# Side-chain replacements at a nanobody interface with O67189

The target is the protein with UniProt accession O67189. Its binding site is mostly helical, with a stretch rich in lysine, arginine and glutamate lying next to a group of leucines and aromatic residues.

Target sequence: METTIFQFQKTFFTKPPKERVFVLHGEEQYLIRTFLSKLKEKYGENYTVLWGDEISEEEFYTALSETSIFGGSKEKAVVIYNFGDFLKKLGRKKKEKERLIKVLRNVKSNYVFIVYDAKLQKQELSSEPLKSVASFGGIVVANRLSKERIKQLVLKKFKEKGINVENDALEYLLQLTGYNLMELKLEVEKLIDYASEKKILTLDEVKRVAFSVSENVNVFEFVDLLLLKDYEKALKVLDSLISFGIHPLQIMKILSSYALKLYTLKRLEEKGEDLNKAMESVGIKNNFLKMKFKSYLKANSKEDLKNLILSLQRIDAFSKLYFQDTVQLLRDFLTSRLEREVVKNTSHGG

Starting nanobody (VHH) sequence: QLQLVETGGGLVKPGGSLRLSCVVSGFTFSSYDMAWVRQAPGKELEWVSDITMSGEGTGYADSVKGRFTISTDNAKNTLYLQMSSLKPEDTAVYYCARDTFWEGTPFDYWGQGTQVTVSS

A model of the two together, with the target as the first chain:
Amino acid sequence: METTIFQFQKTFFTKPPKERVFVLHGEEQYLIRTFLSKLKEKYGENYTVLWGDEISEEEFYTALSETSIFGGSKEKAVVIYNFGDFLKKLGRKKKEKERLIKVLRNVKSNYVFIVYDAKLQKQELSSEPLKSVASFGGIVVANRLSKERIKQLVLKKFKEKGINVENDALEYLLQLTGYNLMELKLEVEKLIDYASEKKILTLDEVKRVAFSVSENVNVFEFVDLLLLKDYEKALKVLDSLISFGIHPLQIMKILSSYALKLYTLKRLEEKGEDLNKAMESVGIKNNFLKMKFKSYLKANSKEDLKNLILSLQRIDAFSKLYFQDTVQLLRDFLTSRLEREVVKNTSHGG
Amino acid sequence: QLQLVETGGGLVKPGGSLRLSCVVSGFTFSSYDMAWVRQAPGKELEWVSDITMSGEGTGYADSVKGRFTISTDNAKNTLYLQMSSLKPEDTAVYYCARDTFWEGTPFDYWGQGTQVTVSS
Repeated sequence: METTIFQFQKTFFTKPPKERVFVLHGEEQYLIRTFLSKLKEKYGENYTVLWGDEISEEEFYTALSETSIFGGSKEKAVVIYNFGDFLKKLGRKKKEKERLIKVLRNVKSNYVFIVYDAKLQKQELSSEPLKSVASFGGIVVANRLSKERIKQLVLKKFKEKGINVENDALEYLLQLTGYNLMELKLEVEKLIDYASEKKILTLDEVKRVAFSVSENVNVFEFVDLLLLKDYEKALKVLDSLISFGIHPLQIMKILSSYALKLYTLKRLEEKGEDLNKAMESVGIKNNFLKMKFKSYLKANSKEDLKNLILSLQRIDAFSKLYFQDTVQLLRDFLTSRLEREVVKNTSHGG
Repeated sequence: QLQLVETGGGLVKPGGSLRLSCVVSGFTFSSYDMAWVRQAPGKELEWVSDITMSGEGTGYADSVKGRFTISTDNAKNTLYLQMSSLKPEDTAVYYCARDTFWEGTPFDYWGQGTQVTVSS
């Protein structure tokens, strides 16, 4: 069965379907992320993430059949990233594909969400195992929102906060971000904070805030230092950010956004995509930002970026679950990374 | 207890008018953005219009711009869609939805829908 993510979200959270296995794909990745965020909120400790490029065949099948110990006999939501890499490990052996299809068909106690970071072509959807998943499960597509709809969402948000945005300023922001909703959300939140007192945004102000590292120098400086692995200076800048009243959630949002974009760029490079085109596809069109992202890619492996994303997810979860201070958790993270760097340098210098 | 109930649908001739209503209970109506979303037979869900909690920000799909007007009555906890110059293409089930798009959950609650049929 094929459906859209809006239709799927409407039905899934009110009356759970009989089907247990779903493929999520599409051009509008923001909608997939928001669905998964609501899913994580619903399932809590019963929400499990699997990375297809890291997990063995046996570990994968075990995870699909496990029931949650922490909810009694409650069902789990199993989210699978990088499923294509898992399929590459299986190779082209017909018997192993048939086993995978059989396991997916017989999922009874959990929901399984196979998440793609792009829109799948008809050829991919017509190929096994996805062809079979369409039969016994569901294919959920997140179609791109129209440029007009995105413009209205952004304008509505500024109007809600009582901020008058000049039309040319709004159009500039939309073009700068390439209508990328994840980046737009962050930039709009920054602009709302900037304009909280004067209640007006001009083109010149948007150009400064959206382009200028100096308008967010402490936050961008922190992110830059962290991604270039200068943890000692990053800790000092973090302390400065907090003393200036920068909200920790803003720091976490920007860092998470950059980490995700960098991970996506690593994946696109592995597929042979042109780096400049790949950067534009994730909303990086400014030449200054392109240069910075190239530096971040050189400093970080795919494994480094995956570990960073996981660490940020843990910090976010601990802040919410245990009411712990986000700043202290971030400091603890950076301190741990600095200690590992000192050990490495001492070993090499020895 | 949270409910969104649409009314005002029916059969209308092309060029005619209808006013849809959505009565809300179980949450503070004036604290949330609201939307109308429709689904024609065999088609995908289509966003029609939305309105901010203050009532000052509105948006319309190109297909309905100039013909439909979204509004609210906070005293009655009611969302409206005034439809005029109706076309056969407007035939659909119309849903009222609470719009939490910017909070990270697009349309977190939906009504049961009301049928609008535009035909001779």

None of these binders has been made or assayed, and all structures and binding effects are predictions. Residues are numbered sequentially along each chain, without an antibody numbering scheme. Each candidate carries one or two replacements in the nanobody, is built on the best design so far, and is compared with it.

## The CDR loops at the helical site

The first candidate combines Gly57His in CDR2 with Gly104Gln in CDR3 and is inferior to the starting design by the score. Both glycines begin at the fringe of the interface, Gly57 grazing target Lys159 and Gly104 grazing target Tyr30 and Thr34. The altered nanobody cannot be placed reliably on the target. Crowding or lost backbone freedom could be responsible, but this candidate does not separate the two replacements. Neither is kept.

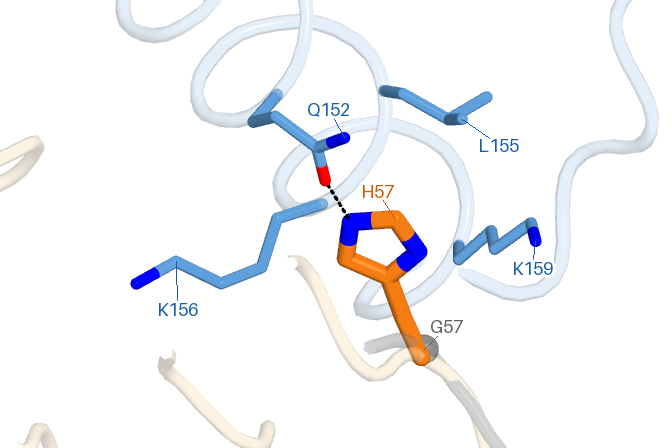
Gly57His near target Gln152, Leu155, Lys156 and Lys159, with the old residue in gray, the new side chain in orange and the target residues in blue. The close-ups each come from a single predicted structure, whose polar contacts are dashed; the text follows the consensus of the predictions, so the two can differ.

Pairing Asp33Glu in CDR1 with Gly57Tyr is predicted to strengthen binding greatly. Binder Asp33 forms a salt bridge with target Lys156, and the longer Glu33 keeps that bridge while also packing against the lysine. Both acids lie close to the like charge of target Glu160. Tyr57 rests against target Leu155, Lys156 and Lys159, a surface that glycine leaves almost uncovered.

Elsewhere, the backbone of binder Tyr60 gains a hydrogen bond to target Gln152. Binder Trp102 gains one to the backbone of target Leu153 and exchanges contact with Val188 for Leu181. Fuller coverage of the helix plausibly explains the gain, although neither replacement can be credited alone. Both are carried forward.

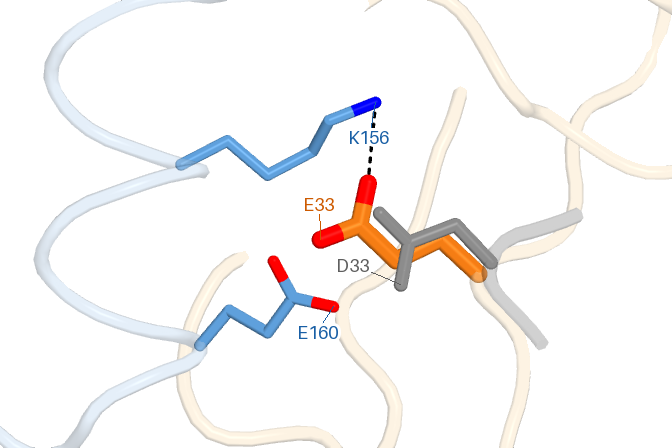
Asp33Glu beside target Lys156 and Glu160.

With Pro106Asp in CDR3, the modelled interaction gets much weaker. The proline lies against the ring of target Phe6, whereas the aspartate variant has no dependable bound arrangement. A carboxylate is a poor partner for an aromatic face, and removing proline may also loosen the loop. Pro106 stays.

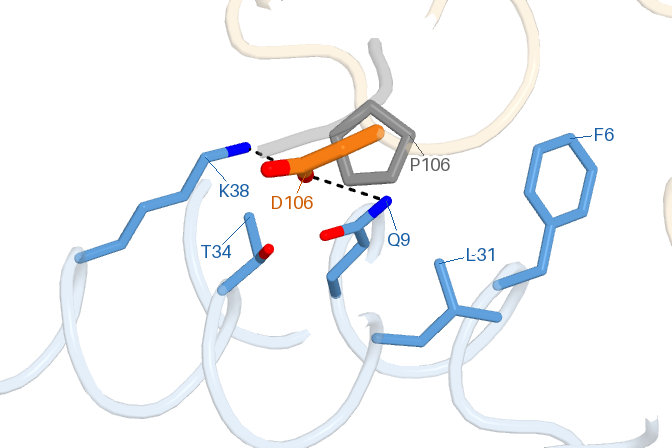
Pro106Asp with target Phe6, Gln9, Leu31, Thr34 and Lys38.

## CDR2 opposite target Lys156 and Glu160

The Met53Glu candidate is far inferior by the score. Binder Met53 contacts target Glu160 without bringing any charge to it. The new complex is too uncertain for its contacts to be read, but repulsion between the two glutamates is a likely cause. The replacement is dropped.

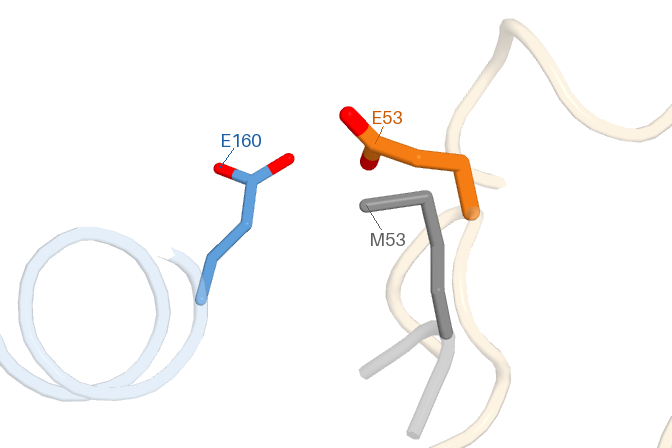
Met53Glu next to target Glu160.

At the neighboring position, Thr52Tyr is predicted to weaken binding sharply. The small threonine fits against target Lys156, which is also the salt-bridge partner of binder Glu33, Asp50 and Asp99. No trustworthy placement emerges for the tyrosine variant. Its ring may be too large for this closely surrounded spot, and the design keeps Thr52.

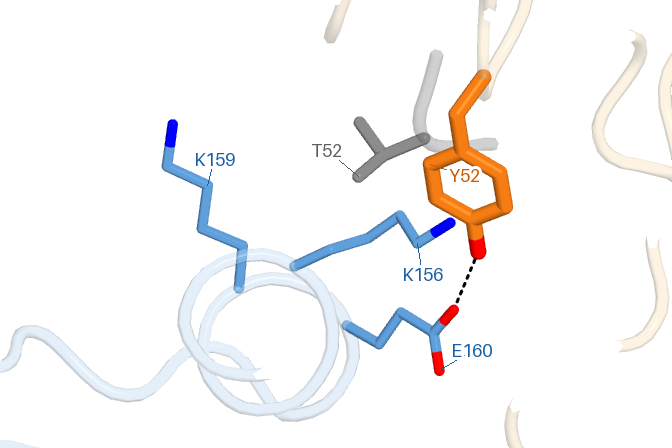
Thr52Tyr with target Lys156, Lys159 and Glu160.

Met53Arg makes the modelled interaction stronger. Like methionine, the arginine lies against target Glu160, and it adds a salt bridge and a backbone hydrogen bond to that residue. In CDR3, binder Thr105 gains a hydrogen bond to target Gln9, while binder Phe107 loses contact with target Phe6. The opposite outcomes of glutamate and arginine suggest that position 53 responds to the negative charge of Glu160. This candidate becomes the best design so far.

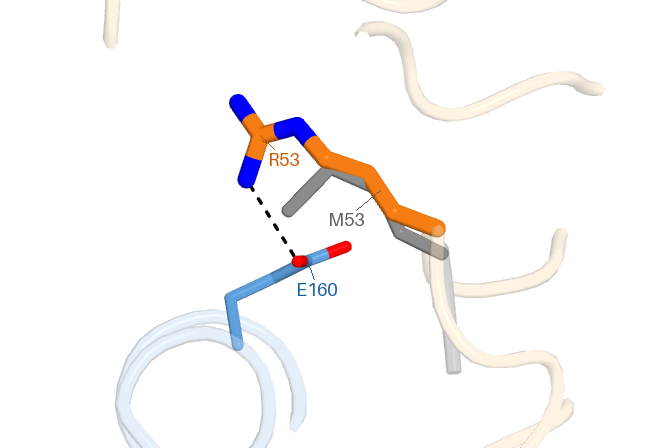
Met53Arg next to target Glu160.

## CDR3 at the hydrophobic patch and its border

Phe101Leu gives a candidate that is far inferior by the score. Binder Phe101 sits among target Tyr30, Leu31, Leu145, Leu153 and Leu181, and its backbone forms a hydrogen bond with Tyr30. With leucine, the position of the nanobody becomes uncertain. Hydrophobic character alone appears insufficient, probably because a smaller, branched side chain cannot span the patch as the flat ring does. Phe101 is retained.

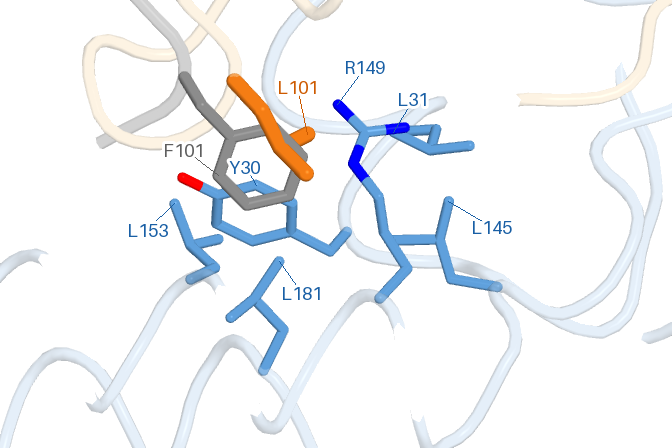
Phe101Leu among target Tyr30, Leu31, Leu145, Arg149, Leu153 and Leu181.

For Asp99Arg, the prediction is much weaker binding. The aspartate forms a salt bridge with target Lys156, and the arginine variant finds no well-defined binding mode. At the original site, reversing the charge would remove that bridge and set a bulky cation beside the lysine, which may account for the loss. Asp99 remains.

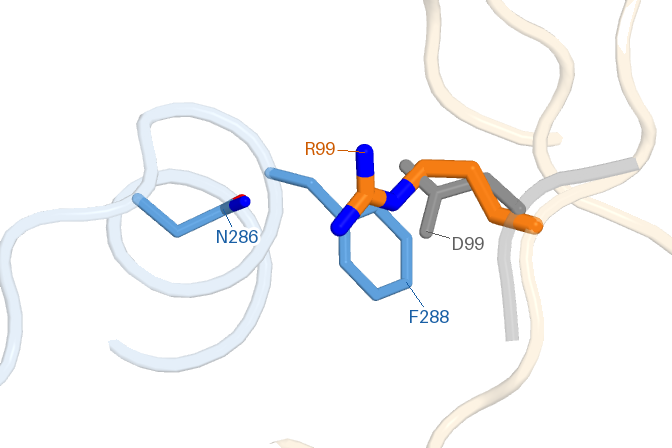
Asp99Arg, with the old binder laid onto the new pose and target Asn286 and Phe288 drawn.

## CDR2 opposite target Gln152

With Gly59His, the modelled interaction gets much weaker. Binder Gly59 has no consistent contact with the target, while histidine reaches target Gln152 and Lys156. Binder Asp50 stops packing against Lys156, and binder Thr52 and Arg53 stop packing against target Glu160. There are also gains: binder Asp99 forms a salt bridge with target Arg149, Trp102 touches target Val188, and Thr105 forms a hydrogen bond with the backbone of target Thr34. Disturbed CDR2 packing may contribute, but these mixed changes do not explain so large a loss. The histidine is not kept.

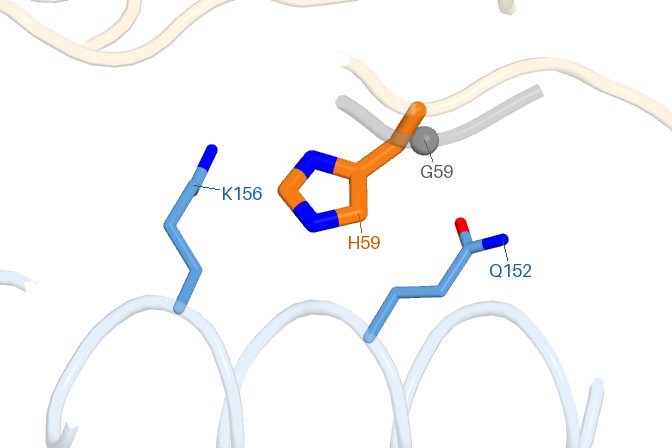
Gly59His with target Gln152 and Lys156.

Gly59Trp leaves predicted binding about the same. Unlike glycine, the indole covers target Gln152, Leu155, Lys156 and Lys159, and binder Tyr95, Trp102 and Gly104 gain contacts with target Lys10, Leu184 and Thr34, respectively. However, binder Thr52 comes away from Lys156, and the hydrogen bonds from binder Tyr60 to Gln152 and from binder Thr105 to target Gln9 disappear. The gains and losses may cancel, and the best design so far is unchanged.

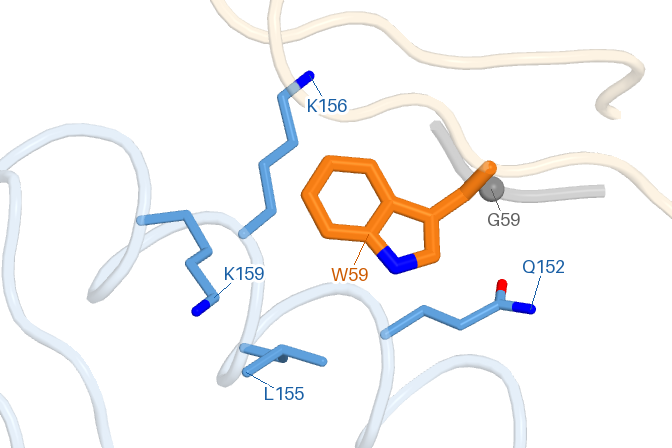
Gly59Trp with target Gln152, Leu155, Lys156 and Lys159.

The Gly59Tyr candidate is superior by the score. Tyrosine adds packing against target Gln152, Leu155 and Lys156, and binder Phe107 regains target Phe6. Binder Glu33 loses its packing against Lys156 but keeps the salt bridge, and binder Thr105 loses its hydrogen bond to target Gln9. The neighboring contacts of binder Asp50, Thr52, Arg53 and Tyr60, which histidine or tryptophan disturbs, survive. Tyrosine therefore seems to fill the space without displacing its neighbors, and it is carried forward.

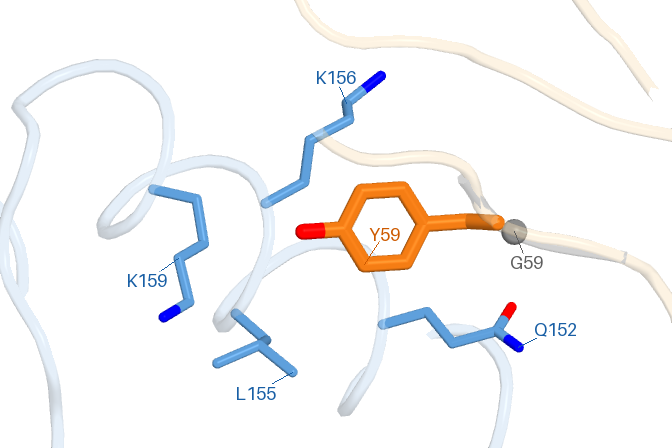
Gly59Tyr with target Gln152, Leu155, Lys156 and Lys159.

## Along the charged helix

Arg53Tyr is predicted to weaken binding substantially. Arginine holds target Glu160 through packing, a salt bridge and a backbone hydrogen bond, whereas tyrosine only brushes it. Binder Asp50 and Thr52 lose their packing against target Lys156, and the packing of binder Glu33 shifts from Glu160 to Lys156. The candidate does remove a positive charge near target Lys161 and gains framework contacts with target Asn143 and Glu148, but pairing with Glu160 appears to matter more. Arg53 stays.

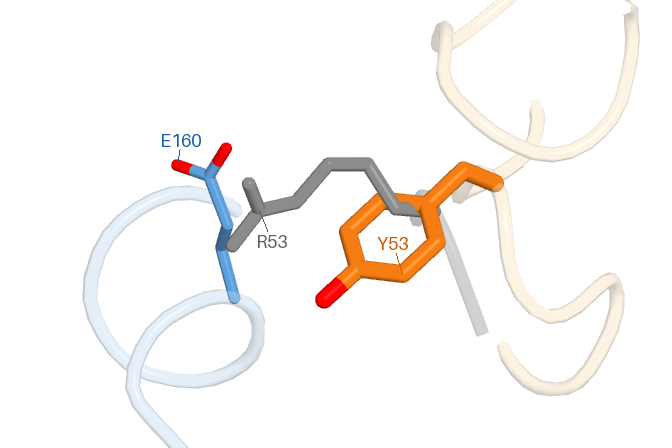
Arg53Tyr next to target Glu160.

Tyr57His is roughly level with the best design so far by the score. In this background Tyr57 rests against target Lys159 alone, and histidine does the same. Binder Trp102 gains contact with target Tyr30, while binder Thr52 loses contact with target Lys156. Either ring seems adequate here. This hints that Gly104Gln is the liability in the first candidate, although the backgrounds differ. Tyr57 is retained.

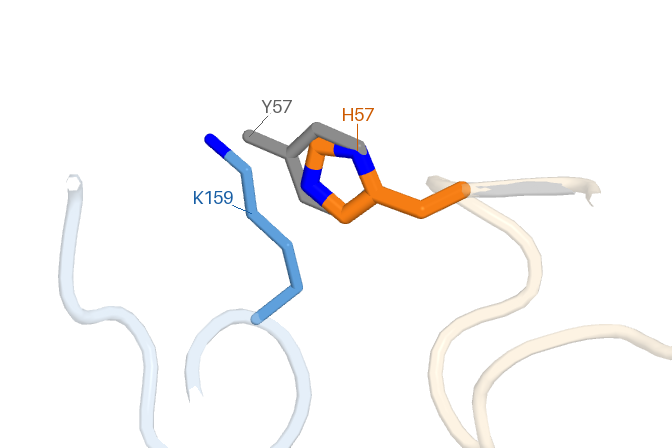
Tyr57His beside target Lys159.

When Tyr59Asp is combined with Glu103Asp in CDR3, the modelled interaction gets far weaker. Binder Asp59 still touches target Gln152 and forms a salt bridge with target Arg149, but gives up the tyrosine's packing against Leu155 and Lys156. Binder Asp103 keeps the glutamate's salt bridge with target Lys157, yet lies near the like charge of target Glu189. Among other shifts, binder Trp47 and Tyr60 lose their contacts with Gln152, and binder Leu45 moves from target Phe6 to Lys10. Lost packing and added repulsion are both plausible causes, and their shares cannot be separated. Neither replacement is kept.

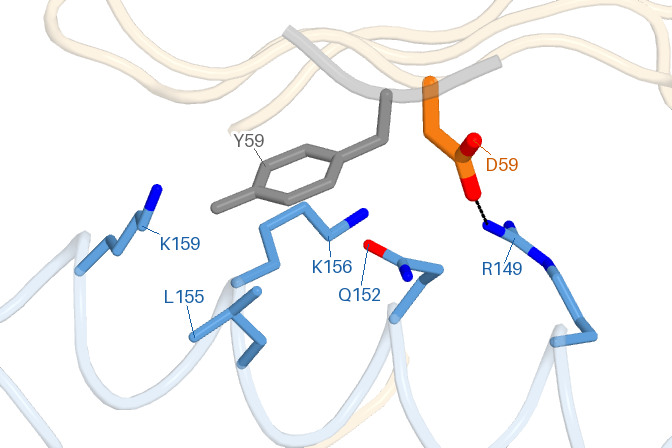
Tyr59Asp with target Arg149, Gln152, Leu155, Lys156 and Lys159.

## The interface as a whole

The best design of the series carries Asp33Glu, Met53Arg, Gly57Tyr and Gly59Tyr. It is far superior to the starting design by the score, and its interface is predicted with confidence.

Final nanobody sequence: QLQLVETGGGLVKPGGSLRLSCVVSGFTFSSYEMAWVRQAPGKELEWVSDITRSGEYTYYADSVKGRFTISTDNAKNTLYLQMSSLKPEDTAVYYCARDTFWEGTPFDYWGQGTQVTVSS

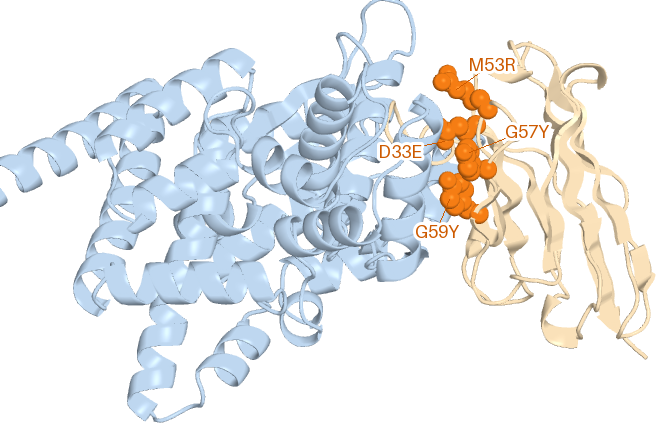
The whole final complex, with the target in pale blue, the binder in pale orange and the side chains that differ from the start as orange spheres.

Along the charged helix, the predictions favor complementary charges: acidic binder residues at 33, 50 and 99 around target Lys156, and arginine at 53 opposite target Glu160. They also favor rings over the nonpolar parts of that helix. Tyrosine is the best of the residues tried at binder position 59, while position 57 accepts tyrosine or histidine about equally. Position 52 fares better with compact threonine than with tyrosine.

In CDR3, the favored design has Phe101 in the target's leucine-rich patch and Pro106 against target Phe6. Binder Trp102 and the framework residues facing the target's N-terminal region also contribute contacts, although no candidate tests them.

The predictions disfavor an acid or a tyrosine at binder position 53, arginine at 99, a bulky ring at 52, histidine at 59, leucine at 101 and aspartate at 106. Extra contacts alone do not ensure stronger predicted binding, and a larger side chain appears most useful when it suits the local charge and leaves its neighbors' contacts in place.